# Reading a nanobody interface on a Cys-tRNA deacylase

A helical leucine, set among acidic neighbors, marks a site on the Cys-tRNA(Pro)/Cys-tRNA(Cys) deacylase from Anaerolineae, the target of this nanobody. All structures and binding outcomes here come from computation, not measurement.

Target sequence: MTKLKTRAIRELDTKGIPYRILRQAHRARNAQEAAAERGVALRQVVKTLLVKRPDGKHLIALVRGDQRLSLKKLARLVGVKKLEMAPHADVPRITGYQIGAVAPFGLRRSGLPVYVDDHILAEERVSTSAGRHDAGLELATEDLIRAVGGQVADITES

Starting nanobody: QVQLVESGGGLVQAGGSLRLSCAASGFTSEIARMAWYRQAPGKEREWVAAIVVSRSDTRYADSVKGRFTISRDNAKNTVYLQMNSLKPEDTAVYYCNVLAQTPGGIYYSYWGQGTQVTVSA

A model of the two together, with the target as the first chain:
């Protein structure tokens, strides 16, 4: 089996964080397809979302695959009037990953603030993208938090 | 300084019950998640149950689902594990685990020293 190498996997290796690679037979276009292709529950999938502030700066939100980000809750937490999902063109430019394959590790731009939805903490293990449409990662939830840092809070609509 | 103190372990016959407690003290910021792990002799430590503090959401390992209940007391920063219908396979050292934010804003995982649970046939 050829060893998969992405910036996300390289970052986890550098940090000594254990993970499993979950190969996908088909390209996943959403979290539900990713869960099916990886053989995990939808609640274990973590979406990596790029969000844009009024001043043009970006931040990262991590939310569970069965949840939707609340821009209102996140804006309140961040201390800004309004947030919006980043335009599609920003995603590869800021993150270094293609839309639909954004990993929360190995981001092209360093130092982006990260906000993690607290629903994620209930799961022992979670799955993110590996930075490719044909692969995901599985790791312990506390290792995800250790790797990304950031702030844990209630940032979803439910 | 942060301390996690487990208690409530002991020897019990199969089919019996025990209640573990973990008192968390010295935390200056909010605890995000409290959990129980266990380690049997010669085996790797395994996750047993978790509770998300802000929501009281709980999750359980398949091997204990329906028999064990995790709960907490906000006023005392104490997490409990009610263990019913105990089996010899539940014999292990049980560890309290806390995920909490440091003053610098980073989340760290803290561990207690453990309490022995022994279930006799």
């Amino acid at each position: 089996m050829t060893k998969l190498k992405t910036r996300a996997i390289r970052e986890l290796d550098t940090k000594g964080i254990p993970y499993r690679i979950l190969r996908q037979a088909h390209r996943a276009r959403n979290a539900q397809e990713a869960a099916a292709e990886r053989g995990v529950a939808l609640r274990q999938v973590v979406k990596t979302l790029l969000v844009k502030r009024p001043d043009g700066k970006h931040l990262i939100a991590l939310v569970r695959g069965d949840q939707r980000l609340s821009l209102k809750k996140l804006a309140r937490l961040v201390g800004v009037k309004k947030l919006e999902m980043a335009p599609h063109a920003d995603v590869p430019r800021i993150t270094g990953y293609q839309i639909g394959a954004v990993a929360p590790f190995g981001l092209r731009r360093s130092g982006l603030p990260v906000y993690v939805d607290d629903h994620i903490l209930a799961e022992e293990r979670v799955s993110t993208s590996a930075g490719r449409h044909d692969a995901g990662l599985e790791l312990a939830t506390e290792d995800l938090i250790r790797a990304v840092g950031g702030q844990v809070a209630d940032i979803t609509e439910s | 300084q942060v301390q996690l103190v487990e208690s409530g372990g002991g020897l019990v016959q199969a089919g019996g019950s025990l209640r573990l407690s973990c008192a968390a003290s010295g935390f200056t910021s909010e605890i995000a998640r409290m959990a129980w792990y266990r380690q049997a002799p010669g085996k790797e430590r395994e996750w047993v149950a978790a509770i998300v503090v802000s929501r009281s959401d709980t999750r359980y390992a398949d091997s204990v689902k329906g028999r064990f209940t995790i709960s907490r007391d906000n006023a005392k920063n104490t997490v409990y594990l009610q263990m019913n219908s105990l089996k010899p396979e539940d014999t292990a050292v049980y560890y309290c685990n806390v995920l909490a934010q440091t003053p610098g804003g980073i989340y760290y995982s803290y561990w207690g020293q453990g309490t022995q649970v022994t279930v006799s046939a």

Numbering is sequential along each chain rather than by an antibody scheme. Mutations are always in the nanobody, and each design is compared with the parent sequence, the best so far.

## Design 1

What does S54R do in CDR2?

Prediction: It is predicted to strengthen binding greatly. Serine hydrogen-bonds to target D118, whereas arginine forms a salt bridge with it. Pairing opposite charges probably explains the gain. S54R enters the parent sequence.

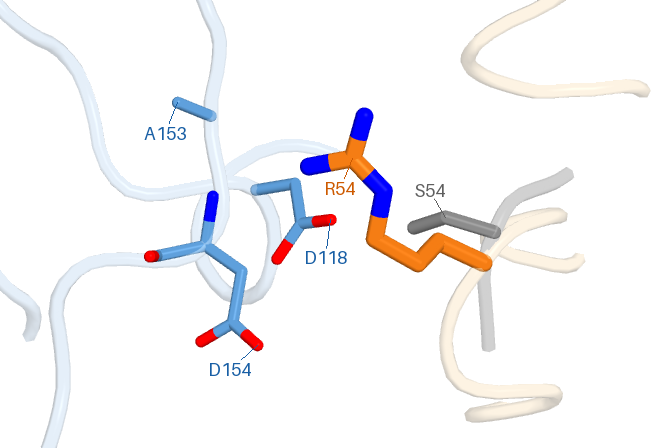
S54R beside target D118, A153 and D154, with the old side chain gray, the new one orange and target residues blue. Dashes in these pictures mark polar contacts in a single prediction; the text counts only contacts that most of the models share.

## Design 2

How does R33K+Y107F, spanning CDR1 and CDR3, fare?

Prediction: Predicted affinity decreases sharply. Lysine keeps arginine's packing on target L121 but loses its salt bridge to E142. Phenylalanine still meets target I145 and V152, but loses Q151 and the hydrogen bond to the V152 backbone. Either mutation could be responsible, and neither is kept.

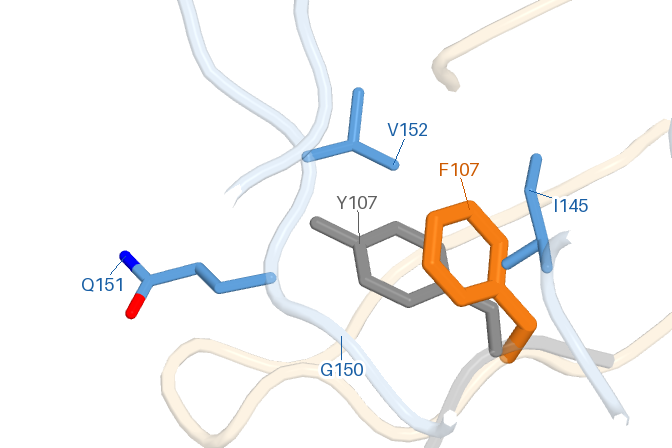
Y107F with target I145, G150, Q151 and V152.

## Design 3

What follows from G105N in CDR3?

Prediction: The design is predicted to bind worse. Glycine has no lasting target contact, and asparagine only grazes target G149, G150 and Q151, perhaps too little to repay the loss of glycine's backbone freedom. The parent sequence stands.

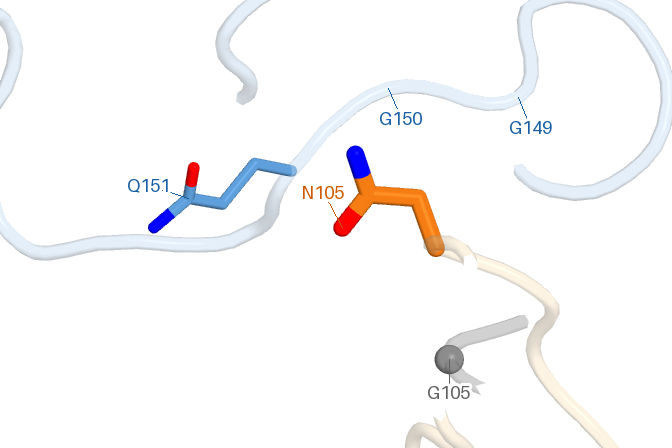
G105N near target G149, G150 and Q151.

## Design 4

What is the effect of D57E+Y107L, in CDR2 and CDR3?

Prediction: Predicted affinity increases. Aspartate only brushes target H119 and A122, while the longer glutamate packs on A122 and forms a salt bridge with R64. Leucine retains target I145 but gives up tyrosine's contacts with Q151 and V152. The extra reach at 57 may help, though the effects are not separated. Both mutations are carried forward.

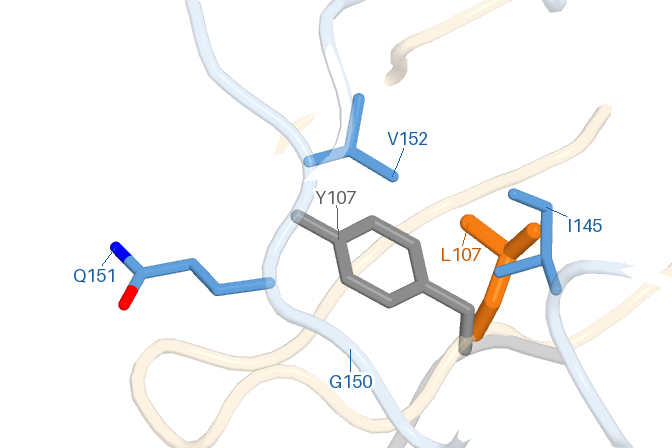
Y107L with target I145, G150, Q151 and V152.

## Design 5

How does R59Q+Q101S, in CDR2 and CDR3, compare?

Prediction: It is less likely to bind, by the model. Glutamine at 59 removes a like charge near target R43, but trades the E123 salt bridge for a hydrogen bond. Serine at 101 loses the packing and backbone hydrogen bond to target V152. These losses may outweigh any relief from repulsion. Both mutations are dropped.

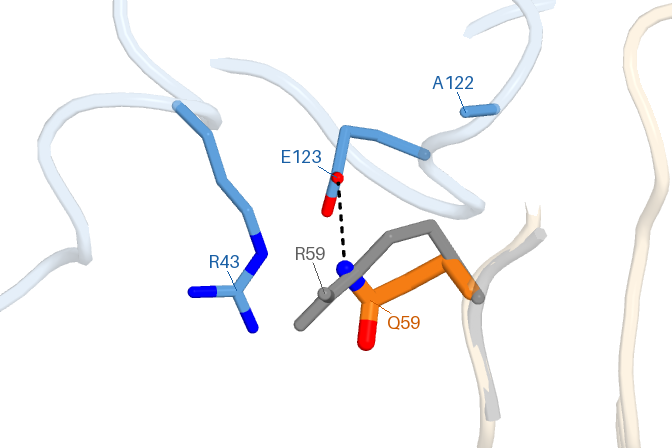
R59Q with target R43, A122 and E123.

## Design 6

What happens with R33L?

Prediction: Binding is predicted to weaken greatly. In this parent sequence, arginine simply packs against target L121, and so does leucine. Nanobody R54 stops packing on target D118, but the contacts hardly explain so large a drop. Arginine's charge may suit the acidic surroundings. R33 stays.

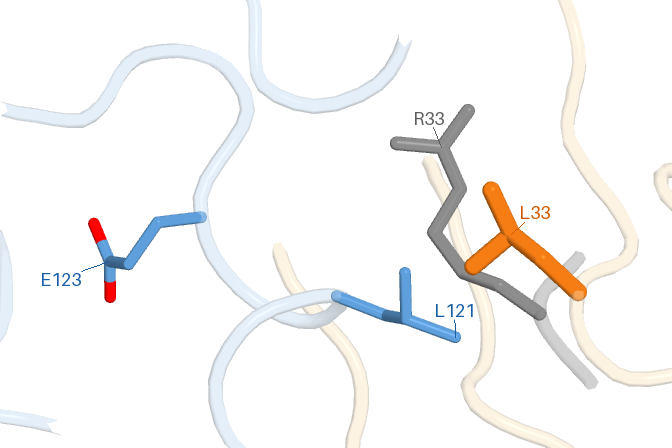
R33L near target L121 and E123.

## Design 7

What does Q101R+S109V do in CDR3?

Prediction: The design is predicted to bind far worse. Arginine keeps the hydrogen bond to the target V152 backbone but loses glutamine's packing there. Valine replaces serine's hydrogen bond to target E142 with packing, plausibly a poor trade beside a carboxylate. Neither mutation is isolated, and neither is kept.

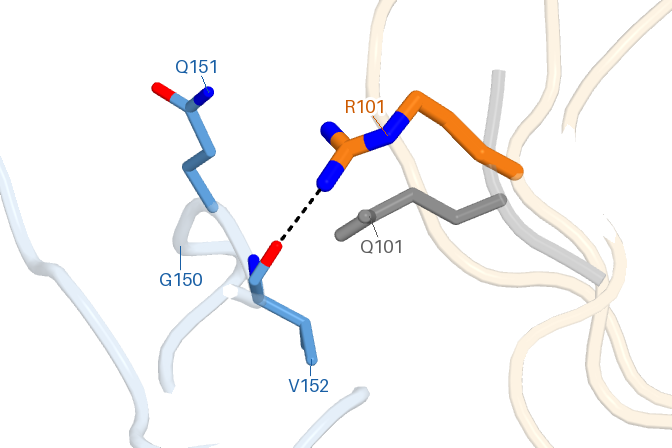
Q101R with target G150, Q151 and V152.

## Design 8

How does R33K fare alone?

Prediction: Predicted affinity decreases. Lysine preserves the charge and the packing on target L121, and adds a hydrogen bond to its backbone, so the contacts do not explain the decline. Together with R33L, this suggests that arginine's shape matters as well as its charge. The parent sequence is unchanged.

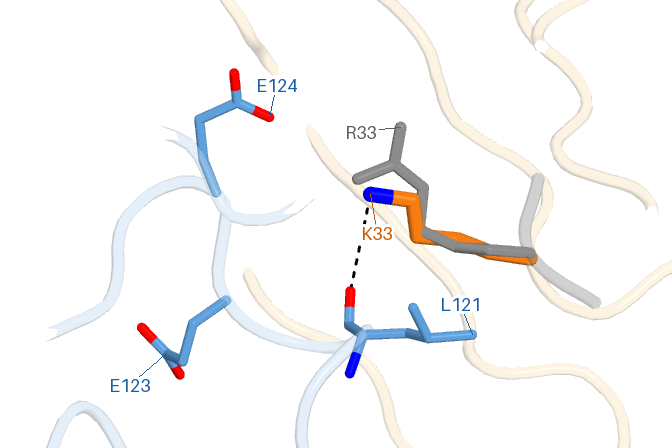
R33K near target L121, E123 and E124.

## Design 9

What comes of L99H+L107F in CDR3?

Prediction: The pair is predicted to weaken binding. Histidine rests against target E142, as leucine does. Phenylalanine extends the packing at 107 from target I145 to L121 and V152, and nanobody R33 gains a salt bridge with target E124. The added contacts leave the result unexplained. Both leucines stay.

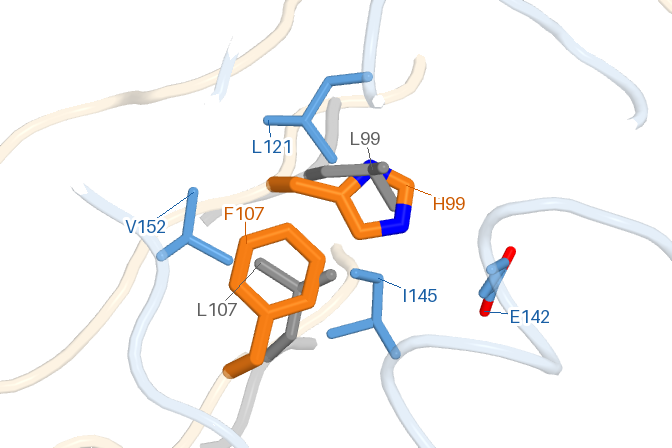
L107F and L99H with target L121, E142, I145 and V152.

## Design 10

What is the effect of R55K+G105N, in CDR2 and CDR3?

Prediction: The design is more likely to bind, by the model. Lysine keeps the salt bridge to target D154, but loses those to D117 and D118 and the hydrogen bonds to H119 and T156. Asparagine now packs on target G150 and Q151, while nanobody R54 and Q101 gain hydrogen bonds to the backbones of target V152 and G150, respectively.

G105N alone lowers predicted affinity in design 3, so any benefit from it probably depends on the surrounding sequence. Both mutations join the parent sequence.

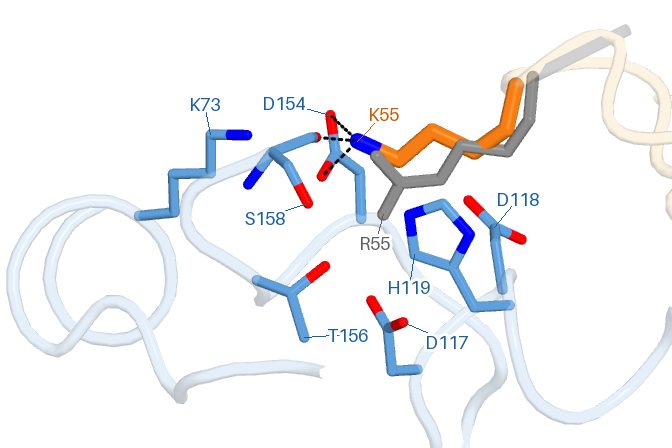
R55K with target K73, D117, D118, H119, D154, T156 and S158.

## Design 11

What does N105M change?

Prediction: It is predicted to bind worse. Methionine keeps target Q151 but loses G150, and nanobody Q101 loses its hydrogen bond to that glycine's backbone. The compact amide may seat CDR3 better in this setting. N105 stays.

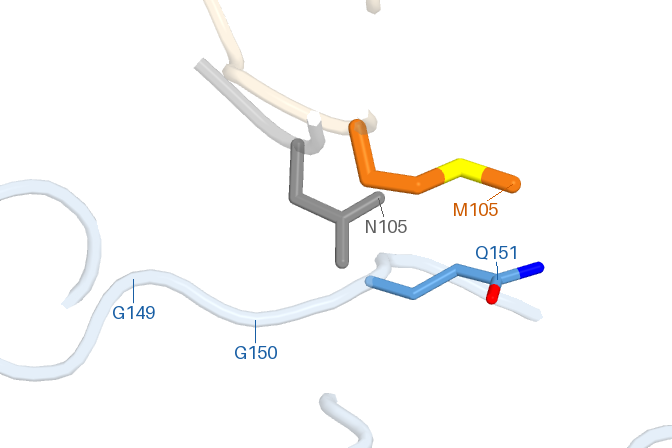
N105M near target G149, G150 and Q151.

## Design 12

How does K55R+E57D compare?

Prediction: Predicted affinity decreases steeply. Arginine regains its salt bridges to target D117 and D118. Aspartate still pairs with target R64 but loses H119 and A122. Nanobody R54 also loses its packing on target D118 and its hydrogen bond to V152. The richer network at 55 may come at its neighbors' expense, though either reversal could be the cause. Neither is kept.

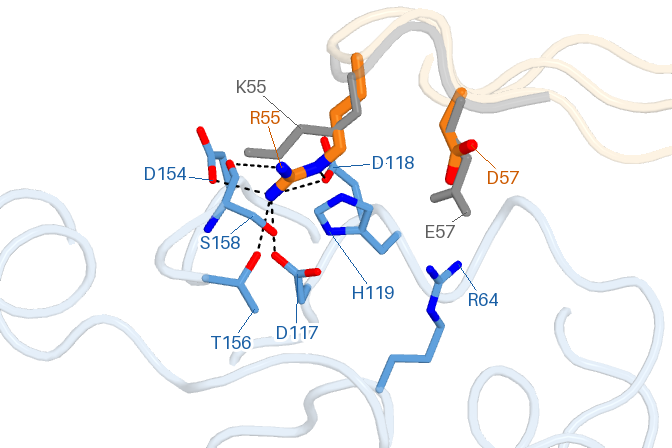
K55R and E57D with target R64, D117, D118, H119, D154, T156 and S158.

## Design 13

What happens with A32I in CDR1?

Prediction: This mutation is predicted to strengthen binding. Alanine scarcely reaches target L121, while isoleucine packs against both L121 and V152. The larger hydrophobic side chain probably fills space between them. A32I is carried forward.

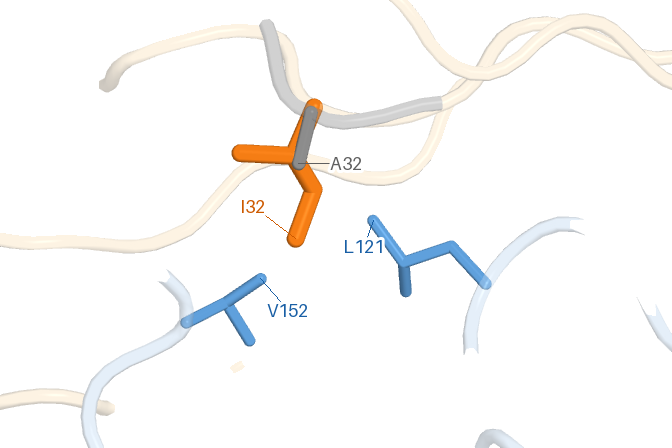
A32I with target L121 and V152.

## Design 14

What follows from V52I+N105S, in CDR2 and CDR3?

Prediction: The design is much less likely to bind, by the model. Isoleucine meets the same target residues as valine: D118, L121 and A122. Serine hydrogen-bonds to target Q151 but loses G150. Nanobody Q101 also loses target G150, and I32 loses V152. Crowding at 52 or poorer seating at 105 could be responsible. Both are dropped.

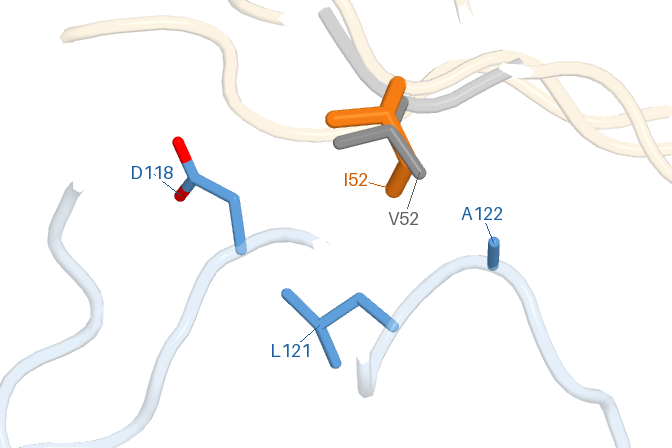
V52I with target D118, L121 and A122.

## Design 15

How does E30R+T102S, in CDR1 and CDR3, fare?

Prediction: Predicted affinity is about the same. Unlike glutamate, arginine reaches the target, hydrogen-bonding to the V152 backbone, but nanobody R54 loses its own bond there. Neither residue at 102 makes a lasting target contact. The parent sequence stands.

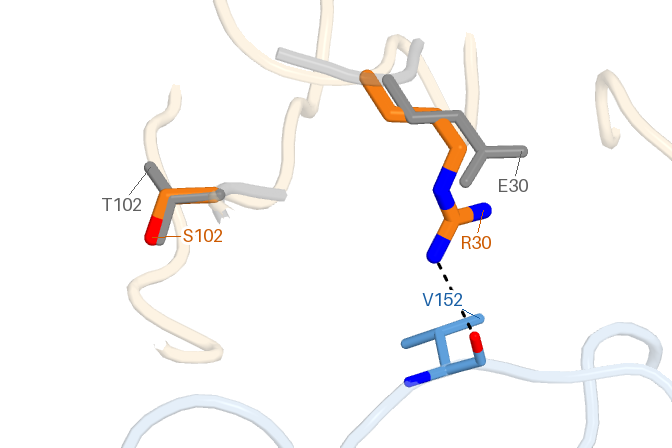
E30R and T102S, shown with target V152.

## Design 16

What does E30R do alone?

Prediction: Predicted binding is essentially unchanged. Again R30 gains the hydrogen bond to target V152 as nanobody R54 loses it, suggesting an exchange with no net gain. E30R is not kept.

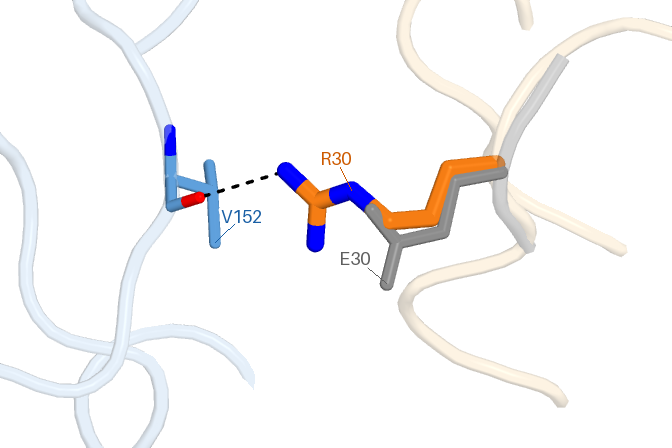
E30R with target V152.

## What the target favors

The best overall is design 13, which carries A32I+S54R+R55K+D57E+G105N+Y107L and is predicted to bind far better than the starting nanobody.

Final sequence: QVQLVESGGGLVQAGGSLRLSCAASGFTSEIIRMAWYRQAPGKEREWVAAIVVRKSETRYADSVKGRFTISRDNAKNTVYLQMNSLKPEDTAVYYCNVLAQTPGNILYSYWGQGTQVTVSA

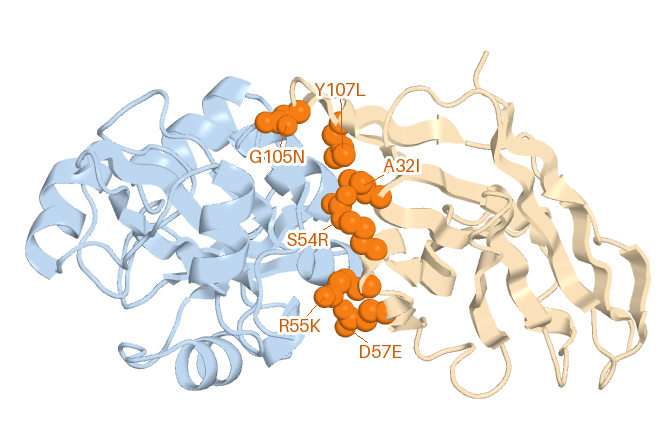
The final complex, with the target pale blue, the nanobody pale orange and side chains that differ from the start as orange spheres.

The predictions favor arginine at nanobody position 54, paired with target D118, and isoleucine at 32, against target L121 and V152. Single mutations also support arginine over lysine or leucine at 33, and asparagine over methionine at 105, beside target G150 and Q151.

Evidence elsewhere comes from paired mutations. In CDR2, the favored arrangement has V52 on the target's L121 helix, K55 at target D154, the longer acid E57 at target R64 and H119, and R59 at target E123. In CDR3, Q101 hydrogen-bonds to the target backbone at G150 and V152, while L99 and L107 pack on target E142 and, for L107, I145.

The predictions discourage replacing R33, and no design with phenylalanine at 107 or a substitution at 101 improves predicted binding. Above all, they caution against adding a contact that costs a neighboring residue its own.